A nanobody against a (2Fe-2S) ferredoxin, change by change

The target is a (2Fe-2S) ferredoxin from Pseudomonadota, possibly one domain of a longer protein: MTYHINVIDHEGSPHKIEATVGFSIMEIIRDAGLDIEAICGGCCACATCHCYVDENWLEKISKADDDEESMLDQAMDIKKNSRLSCQIPFTEELNGITLTLAPKF
The binder is a nanobody, and the first template is this sequence: QVQLVETGGGLVQPGGSLKLSCAASGSVYGFYRAGWYRQAPGKQRELVATMLGKDFAYSEDSVKGRFTISRDNAKNTVYLQMNSLKPEDTAVYYCNARVIAEGYEDYWGQGTQVTVSS

A model of the two together, with the target as the first chain:
């Protein structure tokens, strides 16, 4: 079975990227060669993997924990659909999820 | 440099249990994502179980309820507890991880053989 995600990059260009269950959204984006900073490598010590989750998908993703919310409070251009992509595991239910990379710092 | 070393494989009778360990060596500050894959002869490598971050854990349907992934952060070690083993579980089991270290690299262990046979 082949899964994918849809990512709109920093320049507004859409990408359909093959996704593997058990990887984070950040890993999937980064391994596909898209320009995601993810400076802390997913340890939730920075906000450089900041993305916007399409509102139709918000109910299907894991909820942000306190550490993620604290880090997001420090991000630029935060919105109600902001998440750290490194904190979102990809599951079969998320096949076809649409995300937009937030502006770079 | 980082190495992943699997241990705990072996020969076991159907219905038995094994606990696999995957220890990370080198300059490692923990696991971002770690998982267990298996490959039987002539078959594709398949995901068995994975964990990501603090709280996420996932197991494939074929092993759900029988296999449990866990970790000990102090030892930089990930475990796979395998219960109610079946002959179909016979495979080489591989540890795969993205560790919290310089480089953000994905690593594979050399594998450990699990054989379930009467």
């Amino acid at each position: 079975m082949t899964y994918h995600i849809n990512v709109i990059d920093h320049e507004g260009s859409p990408h359909k990227i093959e996704a593997t269950v058990g990887f984070s959204i950040m890993e999937i984006i980064r391994d596909a060669g898209l320009d995601i900073e993810a400076i802390c490598g997913g340890c939730c010590a920075c906000a450089t993997c900041h993305c916007y989750v399409d509102e139709n998908w918000l109910e299907k993703i894991s909820k942000a924990d306190d550490d993620e919310e604290s880090m997001l409070d420090q991000a630029m251009d935060i919105k109600k659909n902001s998440r750290l992509s490194c904190q979102i595991p990809f599951t079969e239910e998320l096949n076809g999820i649409t995300l937009t990379l937030a502006p770079k710092f | 440099q980082v190495q992943l070393v699997e241990t705990g494989g072996g020969l076991v009778q159907p219905g038995g249990s094994l606990k696999l360990s995957c220890a990370a060596s080198g300059s490692v500050y923990g696991f971002y994502r770690a998982g267990w894959y298996r490959q039987a002869p002539g078959k594709q490598r398949e995901l068995v179980a994975t964990m990501l971050g603090k709280d996420f854990a996932y197991s494939e349907d074929s092993v759900k309820g029988r296999f449990t992934i866990s970790r000990d952060n102090a030892k930089n070690t990930v475990y796979l507890q395998m219960n109610s083993l079946k002959p179909e579980d016979t495979a080489v089991y591989y540890c795969n991880a993205r560790v919290i270290a310089e480089g953000y690299e994905d690593y594979w262990g050399q594998g450990t053989q699990v054989t379930v046979s009467s």

Every structure and every verdict on binding here came out of a computer, not a laboratory. Residues are numbered sequentially along each chain.

What happens if R33, in CDR1 of the binder, becomes tyrosine (R33Y)? The change makes the nanobody far less likely to bind, by the model. In the template, R33 packs against the target's F23 and E27 and forms a salt bridge with E27. Tyrosine has an aromatic ring but no positive charge to offer that acid, which probably explains much of the drop. The model finds no placement for Y33 that it trusts, so its new contacts can't be described. The template stays as it was.

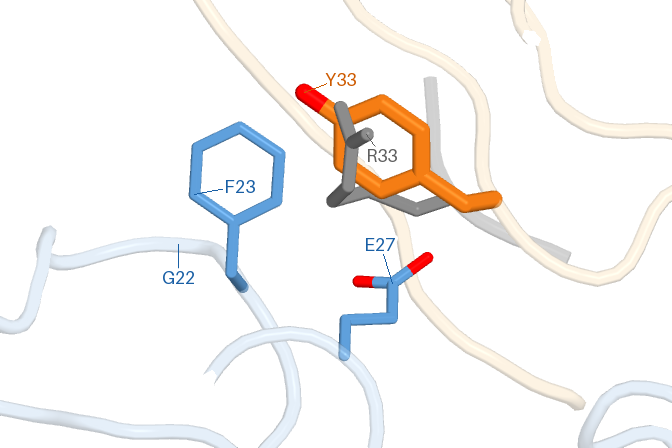
Close-up of R33Y, with the old side chain in gray, the new one in orange and the target's G22, F23 and E27 in blue. Here and below, any dashes link polar atoms that lie close in one sampled model; some don't hold up in repeat predictions, and the text doesn't count them.

And if Y58, in CDR2, is swapped for aspartate (Y58D)? The variant ranks lower, though the fall is not among the steepest. Y58 had been packing against the target's V21. Aspartate is smaller, charged and has no ring, so it is likely a poor partner for a greasy valine. The pose of the variant is too uncertain to show what D58 does instead. The template is unchanged.

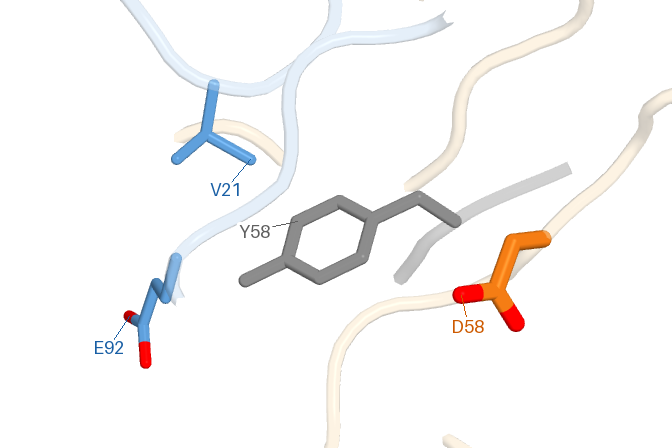
Close-up of Y58D beside the target's V21 and E92.

Would a larger aromatic residue serve at position 32 of CDR1, through Y32W? By the model, this version is much less likely to bind. Y32 does a great deal in the template: its side chain hydrogen-bonds to S24 and to the backbone of C86, and it packs against S24, M26, E27, G42 and C86. Tryptophan keeps an aromatic surface but is bulkier and lacks tyrosine's hydroxyl, so it may neither fit nor replace those bonds. No reliable pose emerges for W32, and Y32 stays.

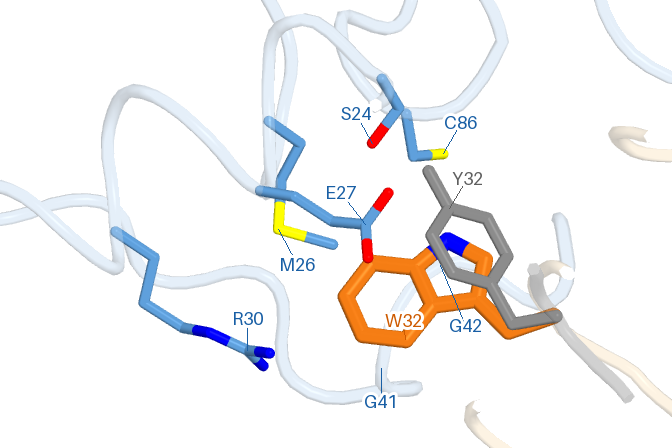
Close-up of Y32W with the target's S24, M26, E27, R30, G41, G42 and C86.

Can lysine stand in for arginine at position 33 (R33K)? It ranks far lower. Lysine carries the same positive charge, yet the model cannot settle on a dependable pose with it. R33's packing on F23 and E27 and its salt bridge with E27 therefore seem to need more than charge alone, perhaps arginine's larger, flatter head group. The template keeps R33.

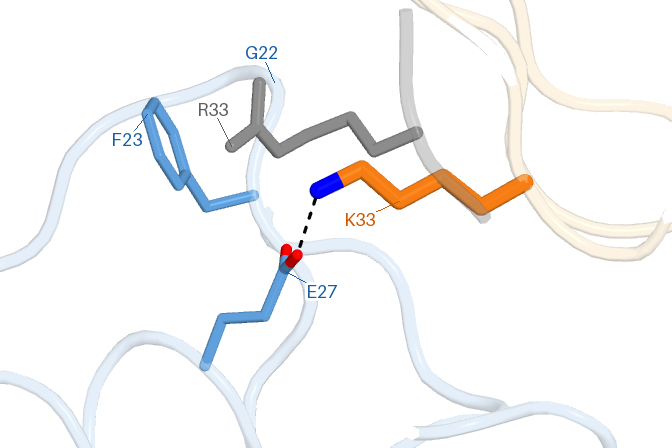
Close-up of R33K with the target's G22, F23 and E27.

What of three changes at once, one in each CDR: Y32K + T50N + R98F? Together they leave the design far less likely to bind, as the model sees it. Y32 brings the bonds and packing already described, T50 packs on G22, and R98 packs on E27 while forming salt bridges with E27 and D31. Losing the R98 charge next to two acids is a plausible part of the damage, but this round can't divide the blame among the three. The variant's own contacts are too uncertain to read, and none of the changes is kept.

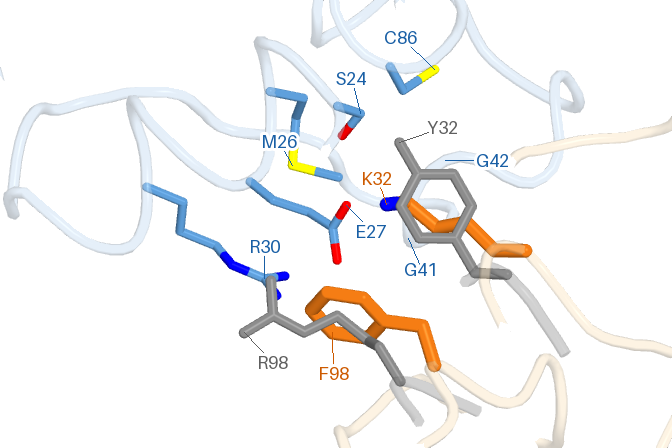
Close-up of Y32K and R98F with the target's S24, M26, E27, R30, G41, G42 and C86.

How does the interface respond when F56, in CDR2, turns into aspartate (F56D)? This one ranks higher and becomes the new template. The local contacts would not suggest it: F56 packed on P89 and T91, whereas D56 sits near D65, a residue of like charge. The gains lie elsewhere. In the framework, the side chain of Y37 now hydrogen-bonds to the backbone of V21, that of Q44 to the backbone of M1, and L47 packs on G22. In exchange, T50 loses its packing on G22 and Y58 its packing on V21, while D55 no longer sits close to D65. The new framework contacts may account for the improvement.

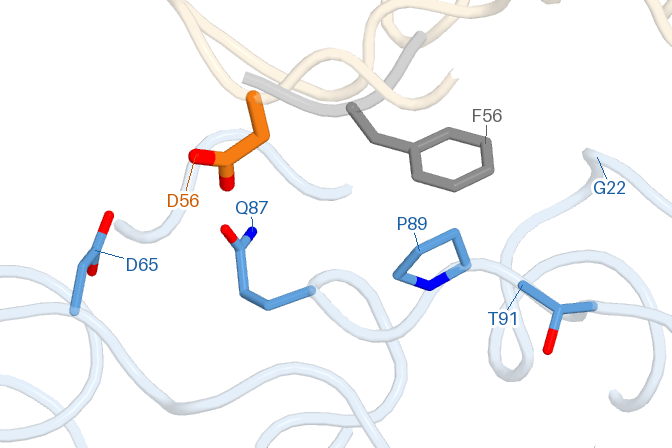
Close-up of F56D with the target's G22, D65, Q87, P89 and T91.

Does trimming A101, in CDR3, to glycine make a difference (A101G)? Yes, the result is less likely to bind, by the model. Position 101 has no steady contact with the target before or after the change, so the contacts do not explain the result. Glycine does make a backbone more flexible, and a looser CDR3 is one possible cause. A101 remains in the template.

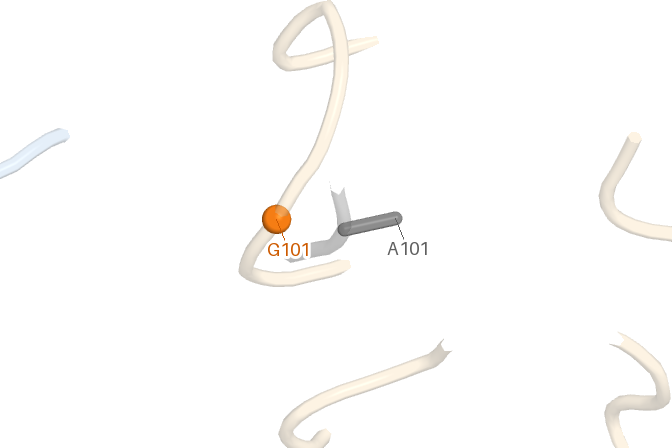
Close-up of A101G, with the old binder laid onto the new pose and no target residue close enough to be drawn.

What do D55N in CDR2 and G103T + Y104F in CDR3 do together? The combination ranks higher, and all three changes join the template. Neither position 55 nor position 103 has a steady target contact in either version. At 104, tyrosine packed on R30 and G41 and its side chain hydrogen-bonded to the backbone of G41. Phenylalanine gives up that bond but packs on M26 as well as R30 and G41, while its backbone hydrogen-bonds to R30. The extra greasy contact with M26 may help, though the round does not show which change deserves the credit.

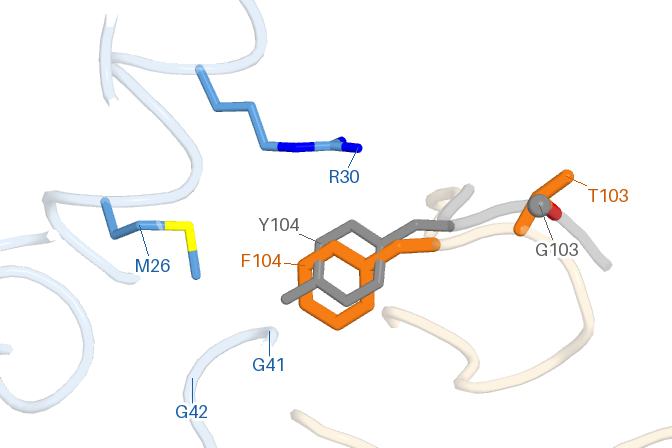
Close-up of Y104F and G103T with the target's M26, R30, G41 and G42.

Suppose the two CDR3 changes are undone and Y29, in CDR1, is cut back to alanine: Y29A + T103G + F104Y? The model now rates binding far less likely. Y104 returns to packing on R30 and G41 with its bond to the backbone of G41, and loses M26. G103 only grazes R30, and N96 no longer packs on F23. Position 29 has no steady target contact either way, so any effect of Y29A would have to be indirect. The three are not separated here, and the template keeps Y29, T103 and F104.

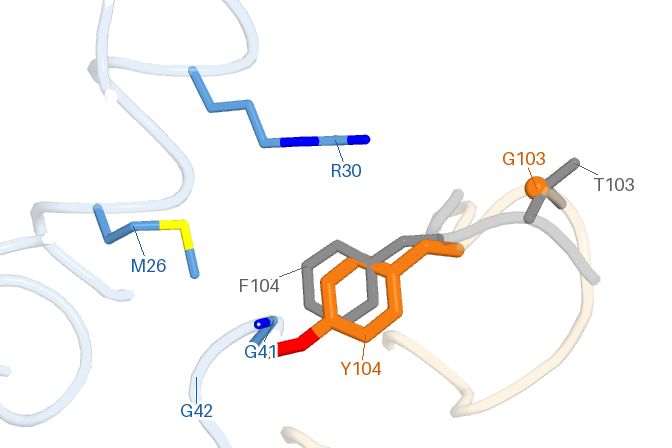
Close-up of F104Y and T103G with the target's M26, R30, G41 and G42.

Could CDR2 take more polar and charged side chains, as in T50R + L52K + Y58Q? The trio ranks far lower. Before the change, T50 packs on G22, L52 on S24, Q87 and P89, and Y58 on T91. The new side chains bring two positive charges and remove a greasy leucine and an aromatic ring, a poor exchange for a surface that was being met mostly by packing. That is an inference about the set, not about any one member, and no trustworthy pose exists to refine it. The template does not move.

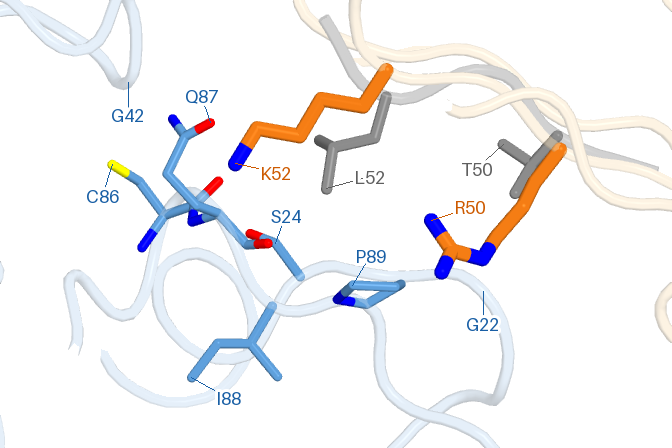
Close-up of L52K and T50R, laid onto the earlier design's pose, with the target's G22, S24, G42, C86, Q87, I88 and P89.

Is glutamine, polar but uncharged, acceptable at position 33 (R33Q)? The model puts this variant far below the template. R33 still packs on F23 and E27 and holds its salt bridge with E27, and glutamine cannot form a salt bridge at all. The lost charge is the likeliest reason, although the variant's pose is too unsure to confirm it. R33 is retained.

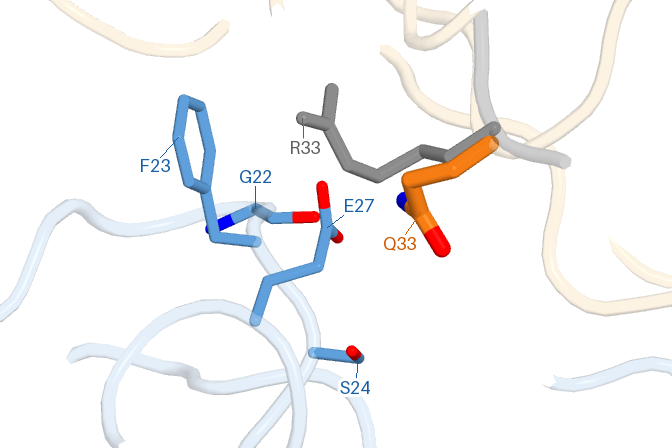
Close-up of R33Q, laid onto the earlier design's pose, with the target's G22, F23, S24 and E27.

What follows from L52Q in CDR2 combined with F104Y + D106F in CDR3? A design less likely to bind, by the model, though not drastically so. Q52 stays near G22, S24, C86, Q87 and P89 but only lightly touches them, where L52 had packed on S24, Q87 and P89. Y104 trades the M26 packing for a bond to the backbone of G41. F106 still packs on F23 and removes a like charge near E27. Meanwhile Y32 loses its bond to S24 and its packing on S24 and M26, picking up G41 and C43 instead, and Y37 gains packing on V21. The weakened hold of Y32 may matter most, but no single change can be blamed. All three are dropped.

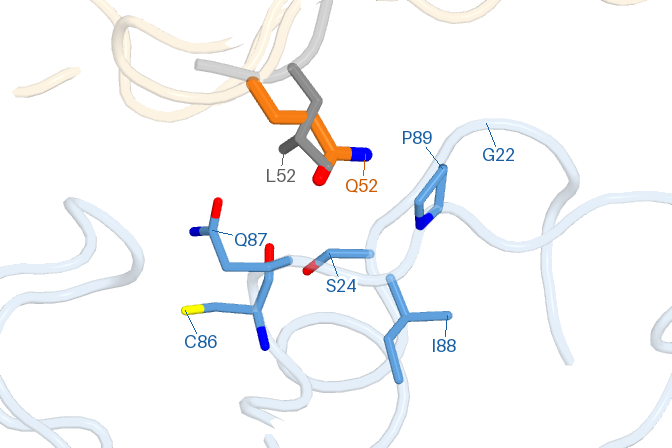
Close-up of L52Q with the target's G22, S24, C86, Q87, I88 and P89.

Does R33K fare differently now that the template has changed around it? No, it again ranks far lower. R33 has the same partners as before, F23 and E27, and lysine again fails to yield a pose worth trusting. The repeat suggests that the preference for arginine does not depend on the changes made since the first attempt. The template stands.

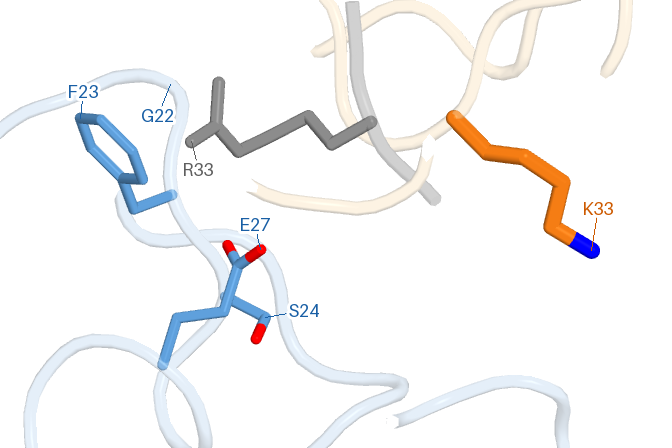
Close-up of R33K with the target's G22, F23, S24 and E27.

What if R98, in CDR3, becomes methionine on its own (R98M)? The predicted chance of binding drops sharply. R98 packs on E27 and forms salt bridges with E27 and D31, despite lying near the like-charged R30. Methionine is long and flexible but uncharged, so it has nothing to pair with the two acids, and that is probably what costs the design. Its pose is not dependable enough to say more. R98 stays in place.

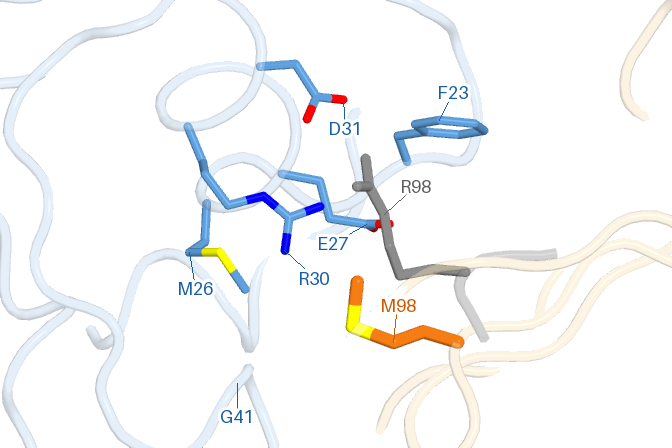
Close-up of R98M with the target's F23, M26, E27, R30, D31 and G41.

And shortening T50, in CDR2, to alanine (T50A)? The new version ranks higher and becomes the template. T50 packed on G22, and A50 has no steady contact of its own. Its neighbor Y58 takes over: the side chain now hydrogen-bonds to the backbone of G22 and packs on G22 and P89, giving up T91. A smaller residue at 50 may simply leave room for the tyrosine to do this.

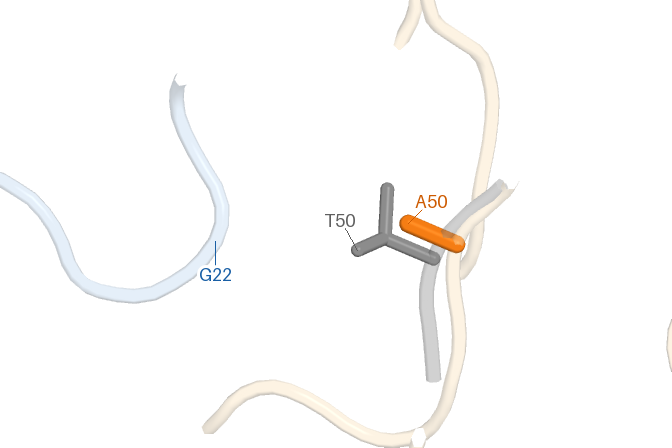
Close-up of T50A with the target's G22.

Can methionine and asparagine replace three contact residues together, in Y32M + L52M + Y58N? The outcome is a design far less likely to bind, by the model. Y32 was bonding to S24 and the backbone of C86 and packing widely, L52 was packing on S24 and Q87, and Y58 was holding G22 and P89. The set removes both tyrosine rings and their hydroxyls, which may be the heart of the loss, but the changes are not tested apart. No believable pose results, and the template is kept.

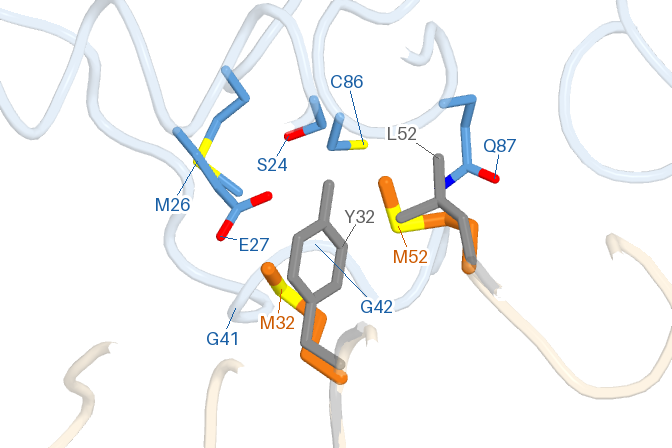
Close-up of Y32M and L52M, laid onto the earlier design's pose, with the target's S24, M26, E27, G41, G42, C86 and Q87.

How about L52I in CDR2 with N96R + R98Y in CDR3? This trio also ranks far lower. L52 packs on S24 and Q87, N96 packs on F23, and R98 has its salt bridges with E27 and D31. Tyrosine cannot supply R98's charge, a likely contributor, while the effects of I52 and R96 remain hidden inside the group. With the pose unresolved, nothing is carried forward.

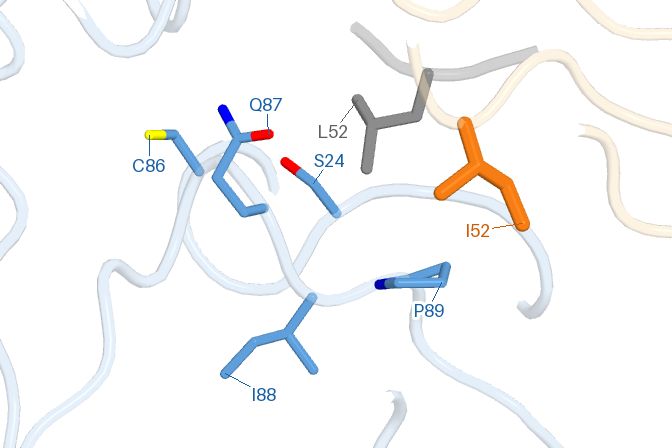
Close-up of L52I, laid onto the earlier design's pose, with the target's S24, C86, Q87, I88 and P89.

What does L52N do when it is the only change? It leaves binding far less likely in the model's view. L52 packs on S24 and Q87, and asparagine is shorter and polar, so it probably can't provide the same greasy contact. The variant has no reliable pose to show where N52 goes. L52 remains.

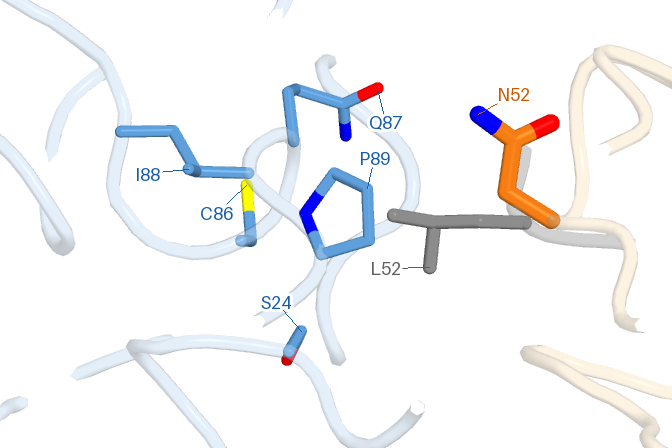
Close-up of L52N, laid onto the earlier design's pose, with the target's S24, C86, Q87, I88 and P89.

Which design comes out on top? It is the template left by T50A, which also carries F56D and D55N + G103T + Y104F, and it ranks far higher than the starting nanobody: QVQLVETGGGLVQPGGSLKLSCAASGSVYGFYRAGWYRQAPGKQRELVAAMLGKNDAYSEDSVKGRFTISRDNAKNTVYLQMNSLKPEDTAVYYCNARVIAETFEDYWGQGTQVTVSS

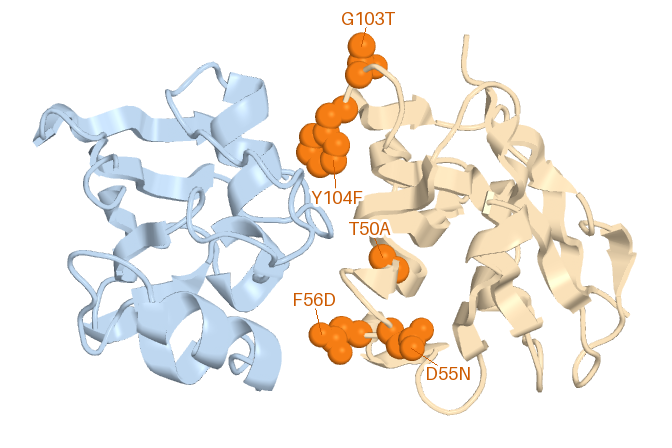
The whole final complex, with the target in pale blue, the binder in pale orange and the side chains that differ from the start as orange spheres.

So what does this ferredoxin want from a binder? The predictions favor two arginines facing its acidic residues. R33 meets E27 and F23, and tyrosine, glutamine and lysine all rank far lower there, so charge alone is not enough. R98 meets E27 and D31. Methionine alone fares badly in its place, and phenylalanine and tyrosine appear only in groups that also fall.

Position 32 favors tyrosine, which can both pack and hydrogen-bond around S24 and C86. Tryptophan alone ranks far lower, and lysine and methionine do so in company. Position 52 favors leucine: asparagine alone is a large step down, while glutamine, lysine, methionine and isoleucine were tried only within groups that lost ground. Position 58 also favors tyrosine, near G22 and P89. Aspartate alone is worse there, and glutamine and asparagine fell as parts of sets.

At position 50, small alanine beats threonine, probably by making room for Y58. At 56, aspartate beats phenylalanine even though it lies near D65, so a residue's own contacts do not always foretell the result. Phenylalanine at 104 looks promising against M26, R30 and G41, but it arrived with N55 and T103, and their shares are unknown. A101 is better left alone, for reasons the contacts do not reveal.

The things to avoid, then, are removing the positive charge at 33 or 98, replacing Y32 even with another aromatic, and putting a polar side chain at 52. All of this is what the model prefers; whether any of these nanobodies really binds is unknown.